Nanobody design against a Tumebacillus DUF1292 protein

The target is a DUF1292 domain-containing protein from Tumebacillus, or possibly one domain of it. Its site combines a helical face, a neighboring strand and several loops, with hydrophobic side chains lying alongside acidic ones.

Target sequence: MEHHKFRFLKGREYAFFHEDVHLLLIDFERDEKKEIYRIDDQEADGTYILEYPGELYIEQIKEIITAIFFVQVNEEHREGRYAMGAYFTCQRKEYALFYDRENLENTELIFFRAAATGTGDYELSNITDEDEYREVVEHIQERYGHMFA

Starting nanobody: DVQLVESGGGLVQAGGSLRVSCAASGRTFNPYAMGWFRQAPGKEREFVAAIRWSDGITYYADSVKGRFTISRDSAKNTVYLQMNSLKPEDTAVYYCAASLFASDAFVDLDVVYNYWGQGTQVTVSS

Here is the predicted structure of the unmutated complex.
Amino acid sequence: MEHHKFRFLKGREYAFFHEDVHLLLIDFERDEKKEIYRIDDQEADGTYILEYPGELYIEQIKEIITAIFFVQVNEEHREGRYAMGAYFTCQRKEYALFYDRENLENTELIFFRAAATGTGDYELSNITDEDEYREVVEHIQERYGHMFA
Amino acid sequence: DVQLVESGGGLVQAGGSLRVSCAASGRTFNPYAMGWFRQAPGKEREFVAAIRWSDGITYYADSVKGRFTISRDSAKNTVYLQMNSLKPEDTAVYYCAASLFASDAFVDLDVVYNYWGQGTQVTVSS
């Protein structure tokens, strides 16, 4: 596959993981379109080296992106629109990790169990089991911890 | 790379007071929670106090309620533990800790703390 360097003048960029695949979502809000690329590398000046991940792969994750890439958090002590940092499987269950893309000074992370509803939508739920919670955090730190350093 | 660095530990007489501090350095760091844990020789590490970073809500272990106060200075990315009416039983290495991982399902900020300092020794003499 050929590597392509891109700079997107009119789109917002959102880096995230689907399992171990590092991806870039380009959201062209004005044109109501989204493009997804695989991130192969990032140069010292912040330029991404991108590859097209293939149409079948994009179709595979398209429902996830459409349904839950953004989530609104409306807690008394915490409010904002969070963006997906990762979507992954741990112990045969699926989870989504979010961060405050609109206020990067907020370094809190939130994550939920995710389940497809069968209608192209997803249900996000809190993890109430302490062992499950700690296992998922360990998984996040092992796979994605370099993003937080 | 975020580093937590404790300071202010030392030797103090029973009934005395001591203030320990923990500063976060490296990059922008506004976690979900910061807290203090302690470990005495031959014992397991135990929770002392925690503060939720966004709004300053605090939680304390029963053994320190009314004597210890956790506080924060978010502009300096620093958390403090004011320890009053110190007892020999408070002798321990005090560890600063922080968690990025928010959860509304667990009370008393009983979340995973994924950043840890190296600790500062507090010794309370009789």

Residues are numbered sequentially along each chain, not by an antibody scheme, and substitutions are always in the binder. All structures and outcomes here are computed, so any statement about binding is a prediction without experimental backing. Each trial is compared with the current lead, initially the starting nanobody.

The first trial, Ser54→Thr + Phe106→Leu, ranks far worse. In the lead, Ser54 in CDR2 hydrogen-bonds to the backbone of target His77, and Phe106 in CDR3 rests against target Glu130 and Tyr133. The variant cannot be placed reliably. Losing the aromatic ring may matter, but the two effects cannot be separated.

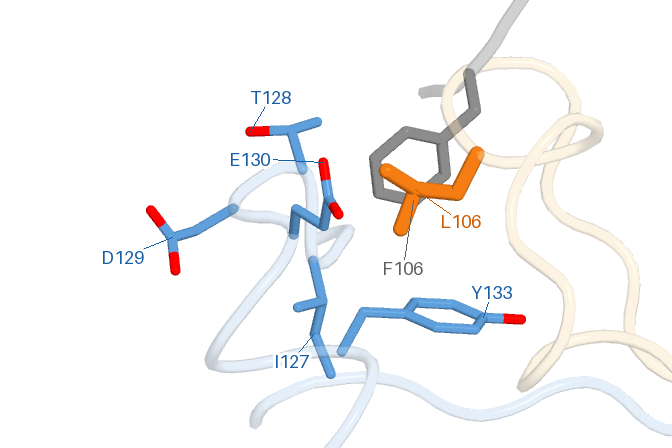
Phe106→Leu near target Glu130 and Tyr133, with the old side chain gray, the new one orange and target residues blue. Dashes in these pictures mark polar contacts in a single prediction; the discussion ignores those that don't recur across predictions.

Asn30→Pro + Ser103→Gly is strongly disfavored by the calculation. Asn30 in CDR1 hydrogen-bonds to target Glu105 and Thr107, while Ser103 in CDR3 only grazes target Tyr133. Proline lacks a backbone NH and glycine adds flexibility, so either could account for the variant's uncertain placement.

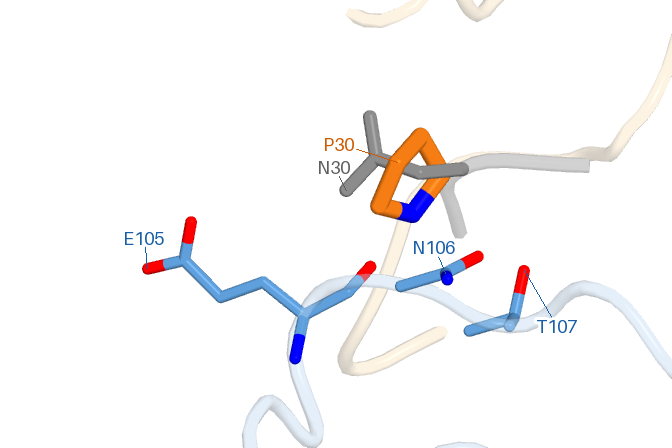
Asn30→Pro, overlaid on the lead's pose, near target Glu105, Asn106 and Thr107.

With Phe101→Met, the modelled interface deteriorates. This CDR3 phenylalanine sits among target Leu109, Phe111, Val137, Ile140 and Gln141. Methionine keeps the hydrophobic neighbors but loses Gln141 and a hydrogen bond from its backbone to target Tyr133. A flat ring probably fills this pocket better than a flexible chain.

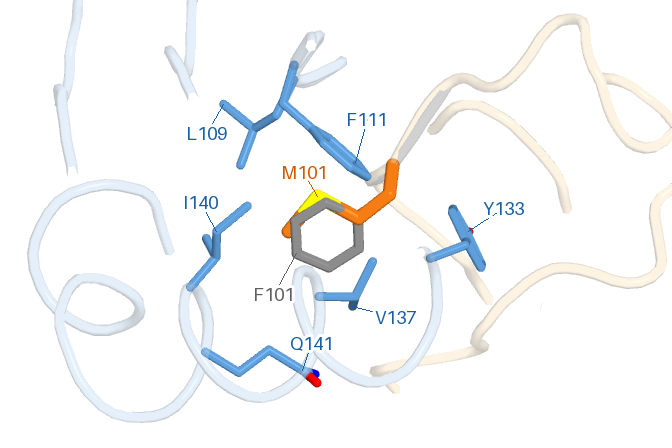
Phe101→Met among target Leu109, Phe111, Tyr133, Val137, Ile140 and Gln141.

Phe106→Gly is predicted to be very harmful. Packing against target Glu130 and Tyr133 disappears, as does the salt bridge from binder Asp104 to target Arg78. New contacts with target Asn126 and Gln141 do not compensate, suggesting that the ring both covers the helix and steadies CDR3.

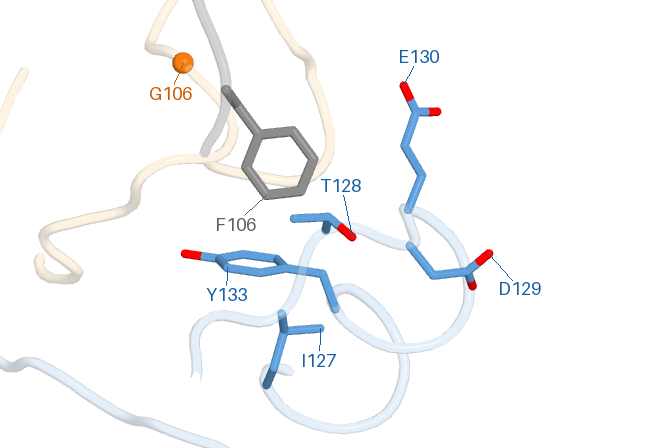
Phe106→Gly beside target Thr128, Glu130 and Tyr133.

Pro31→Leu + Asp110→Asn ranks far below the lead. Pro31 in CDR1 only brushes the target, while Asp110 in CDR3 forms a salt bridge with target Arg134, despite lying near the like-charged target Glu130. No dependable pose emerges. Neutralizing the bridge is a plausible cause, though replacing the rigid proline may contribute.

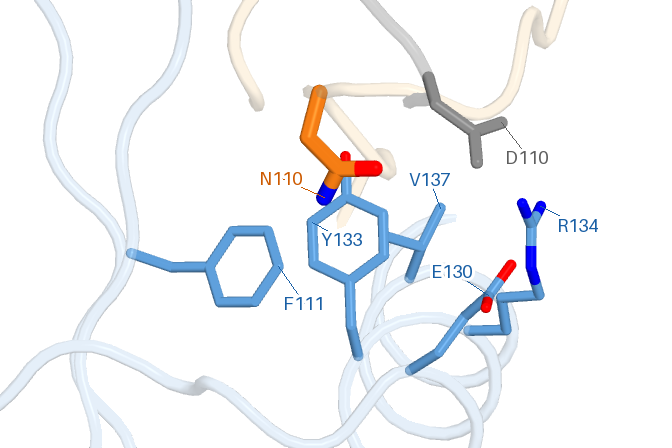
Asp110→Asn, overlaid on the lead's pose, near target Glu130, Tyr133 and Arg134.

The calculation strongly disfavors Asp55→Trp. The CDR2 aspartate lies against target His77, and the variant has no well-defined binding position. The bulky indole may not fit beside this target loop.

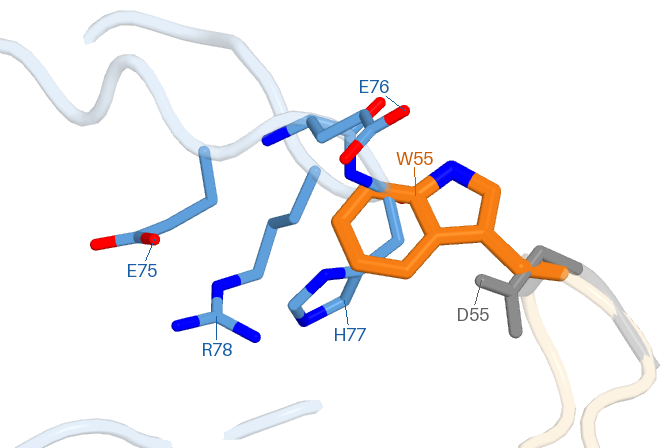
Asp55→Trp, overlaid on the lead's pose, near target Glu75, Glu76, His77 and Arg78.

Arg52→Met leaves the ranking about the same. Arg52 in CDR2 touches target His77, whereas methionine finds no lasting partner. Elsewhere, several hydrogen bonds give way to packing, including binder Ala102 against target Ile110. The arginine appears dispensable, and the lead stays unchanged.

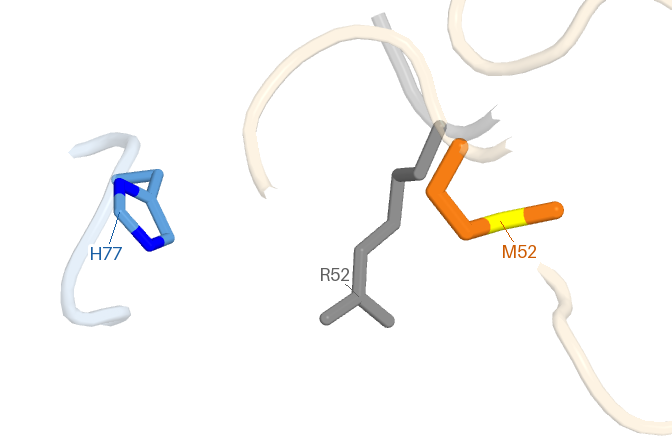
Arg52→Met near target His77.

Pro31→Lys is predicted to be harmless but brings no gain. Proline skims target Thr107 and Glu108, and lysine skims only Thr107, forming no salt bridge despite the acidic surroundings. Other contacts are exchanged without net benefit, so this position seems peripheral.

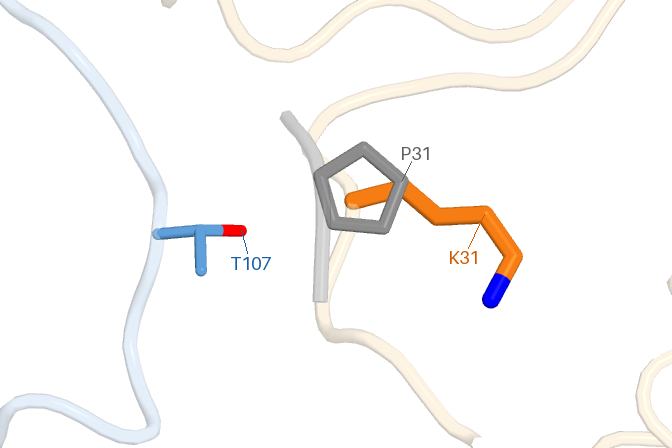
Pro31→Lys beside target Thr107.

Asn30→His ranks level with the lead. Histidine loses the hydrogen bond to the backbone of target Glu105, but still lies against that residue and keeps its own backbone bonds to target Thr107. The main chain may matter more here than the asparagine's amide. This substitution is not kept either.

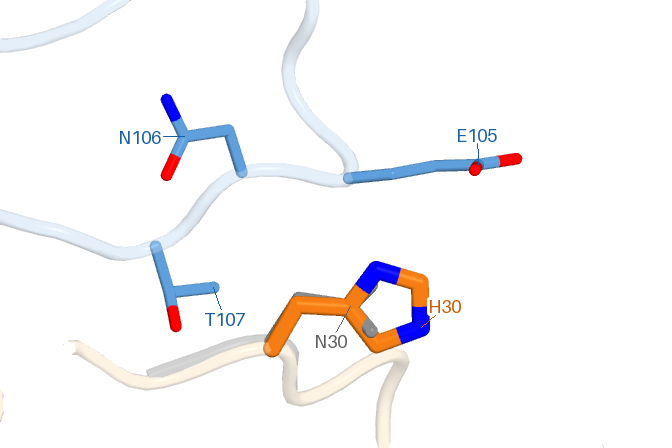
Asn30→His beside target Glu105, Asn106 and Thr107.

Ser103→Asp ranks better and becomes the current lead. Where serine hardly reached target Tyr133, aspartate sits against it. Binder Phe106, Leu109 and Val111 also gain contacts with target Thr128, Glu130 and Arg134, respectively, although some hydrogen bonds are lost elsewhere. The longer side chain may help seat CDR3 along the helix.

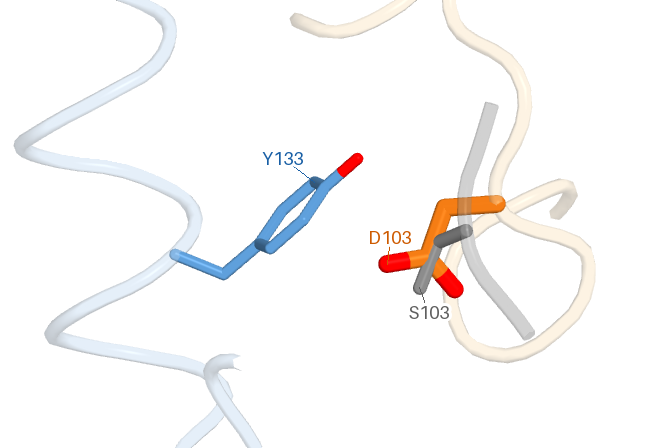
Ser103→Asp beside target Tyr133.

Tyr32→Asp is predicted to be very harmful. The CDR1 tyrosine leans on target Glu108, and the variant cannot be positioned with confidence. Replacing a broad ring with a short carboxylate probably removes packing and brings like charges together.

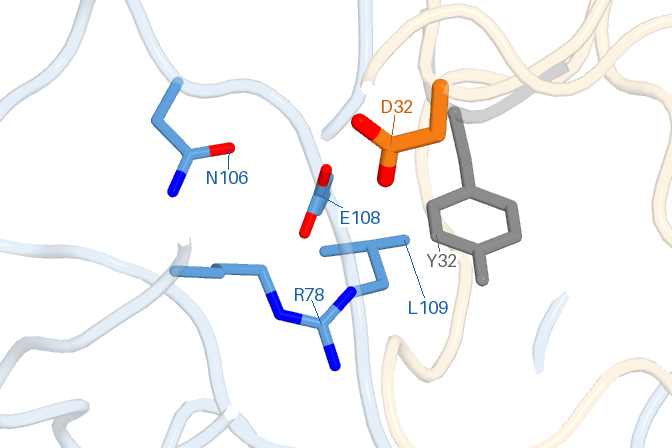
Tyr32→Asp, overlaid on the lead's pose, near target Arg78, Asn106, Glu108 and Leu109.

Leu100→Asn + Val107→Gly ranks far worse. In CDR3, Leu100 pairs its backbone with target Leu109 and nestles against that residue and target Phe148, while Val107 has no persistent target contact. The variant's pose is unresolved. A polar amide likely suits this greasy patch poorly, but the glycine could also loosen the loop.

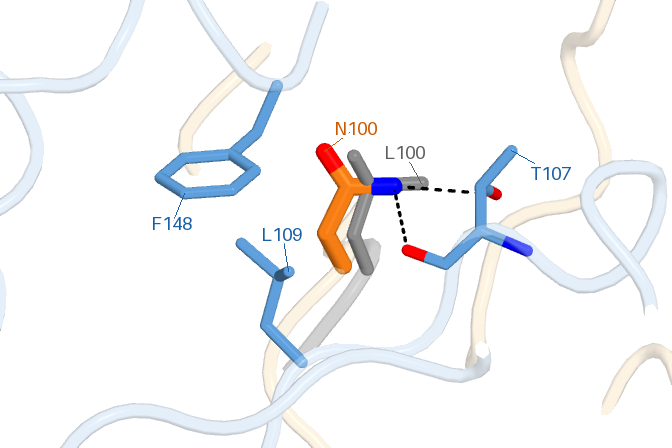
Leu100→Asn near target Thr107, Leu109 and Phe148.

With Ala102→Trp, the modelled interface deteriorates sharply. Like alanine, tryptophan forms a backbone hydrogen bond with target Leu109. It also reaches target Val73, Glu75, Arg78 and Ile110, but the nanobody shifts, suggesting that the ring makes room by displacing the binder.

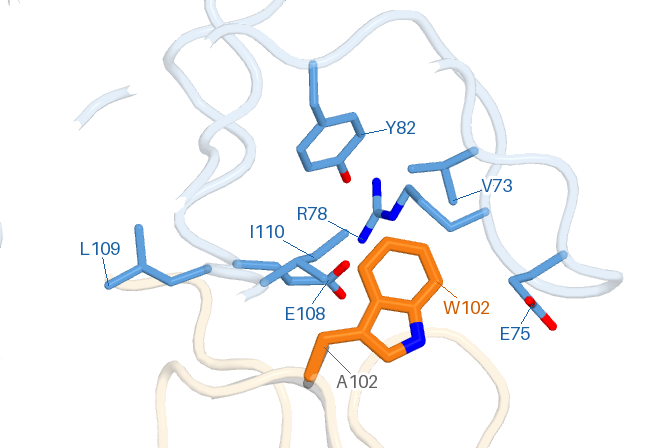
Ala102→Trp among target Val73, Glu75, Arg78, Leu109 and Ile110.

Asn30→Asp + Leu109→Lys is disfavored. Position 30 keeps its backbone bond to target Thr107. In CDR3, the binder's Leu109 touches target Glu130 and Arg134, while lysine retains only Glu130, and binder Phe101 loses target Gln141. Both new charges may be unwelcome, with lysine near Arg134 and aspartate near an acidic loop, but neither is tested alone.

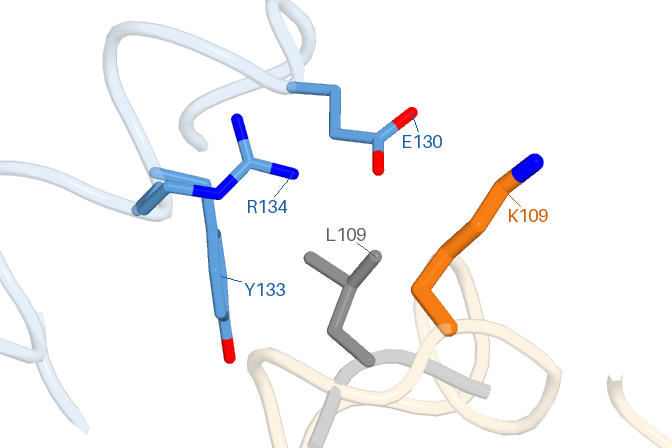
Binder Leu109→Lys near target Glu130, Tyr133 and Arg134.

Ala102→Asp falls far below the lead in the ranking. Alanine's backbone pairs with target Leu109, whereas the variant yields no trustworthy pose. Together with the tryptophan result, this suggests a snug position that tolerates neither bulk nor a negative charge near target Glu108.

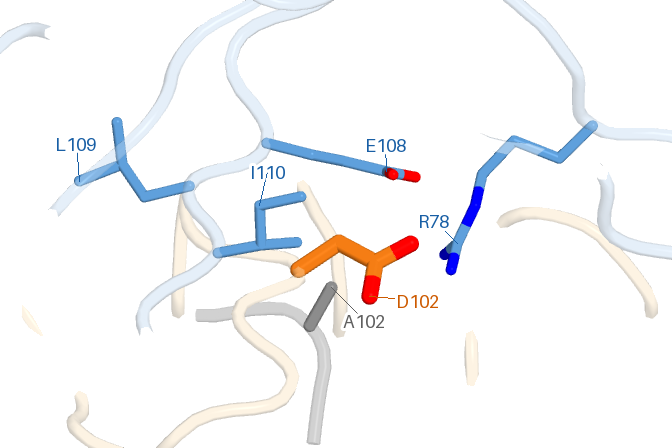
Ala102→Asp, overlaid on the lead's pose, near target Arg78, Glu108, Leu109 and Ile110.

Asp108→Tyr is predicted to be helpful and is carried forward. The CDR3 aspartate has no stable partner on the target, but tyrosine both lies against target Glu130 and hydrogen-bonds to it. A neutral ring with a hydroxyl donor plausibly suits this acidic surface better than another carboxylate.

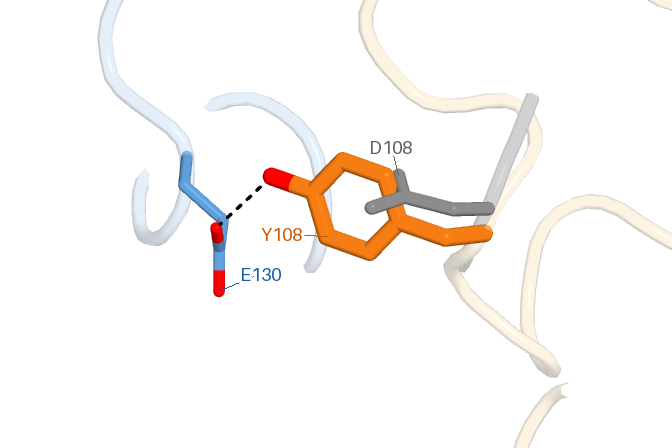
Asp108→Tyr beside target Glu130.

With Ala105→Arg + Phe106→Tyr, the modelled interface improves, and both substitutions are kept. Ala105 in CDR3 makes no regular contact in the current lead, while arginine hydrogen-bonds to the backbone of target Ile127. Tyr106 preserves the packing on target Glu130 and Tyr133, and trades packing on target Thr128 and Asp129 for hydrogen bonds to the backbone of target Ile127 and Thr128. The added donors probably secure this loop, though their separate contributions are unknown.

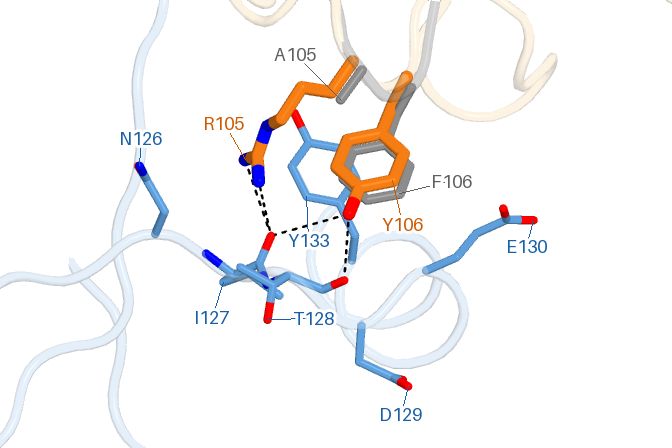
Ala105→Arg + Phe106→Tyr near target Ile127, Thr128, Glu130 and Tyr133.

The best design overall carries Ser103→Asp + Ala105→Arg + Phe106→Tyr + Asp108→Tyr, all in CDR3. It ranks far better than the start and has a confidently predicted interface, in which binder Asp103 also hydrogen-bonds to target Tyr133.

Final nanobody: DVQLVESGGGLVQAGGSLRVSCAASGRTFNPYAMGWFRQAPGKEREFVAAIRWSDGITYYADSVKGRFTISRDSAKNTVYLQMNSLKPEDTAVYYCAASLFADDRYVYLDVVYNYWGQGTQVTVSS

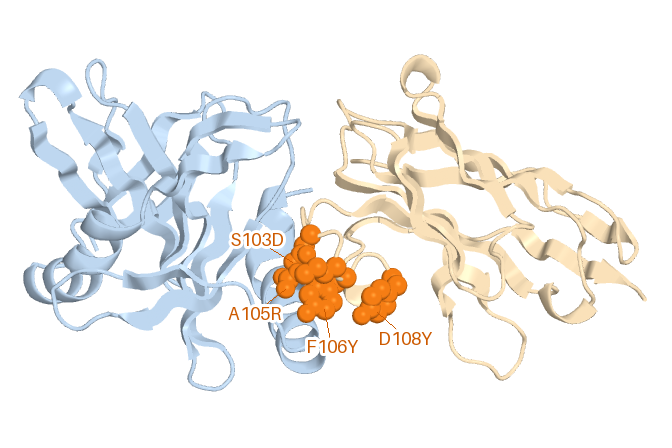
The final complex, with the target pale blue, the binder pale orange and side chains that differ from the start shown as orange spheres.

Against this target, the predictions favor an interface carried mainly by CDR3. Binder Leu100 and a small, uncharged Ala102 pair with the backbone of target Leu109, while an aromatic Phe101 fills the hydrophobic pocket between strand and helix. Along the helix, the preferred set is Asp103 against target Tyr133, a ring at binder position 106 and Tyr108 against target Glu130, with binder Asp110 retaining its salt bridge to target Arg134. Binder Arg105 and Tyr106, favored as a pair, supply hydrogen-bond donors to the target loop just before the helix. In CDR1, Tyr32 and the backbone at position 30 hold the neighboring target loop, while binder positions 31 and 52 show some tolerance.

The calculations argue against removing the rings at binder positions 32, 101 and 106, putting tryptophan at 55 or 102, and placing aspartate at 32 or 102, close to target Glu108.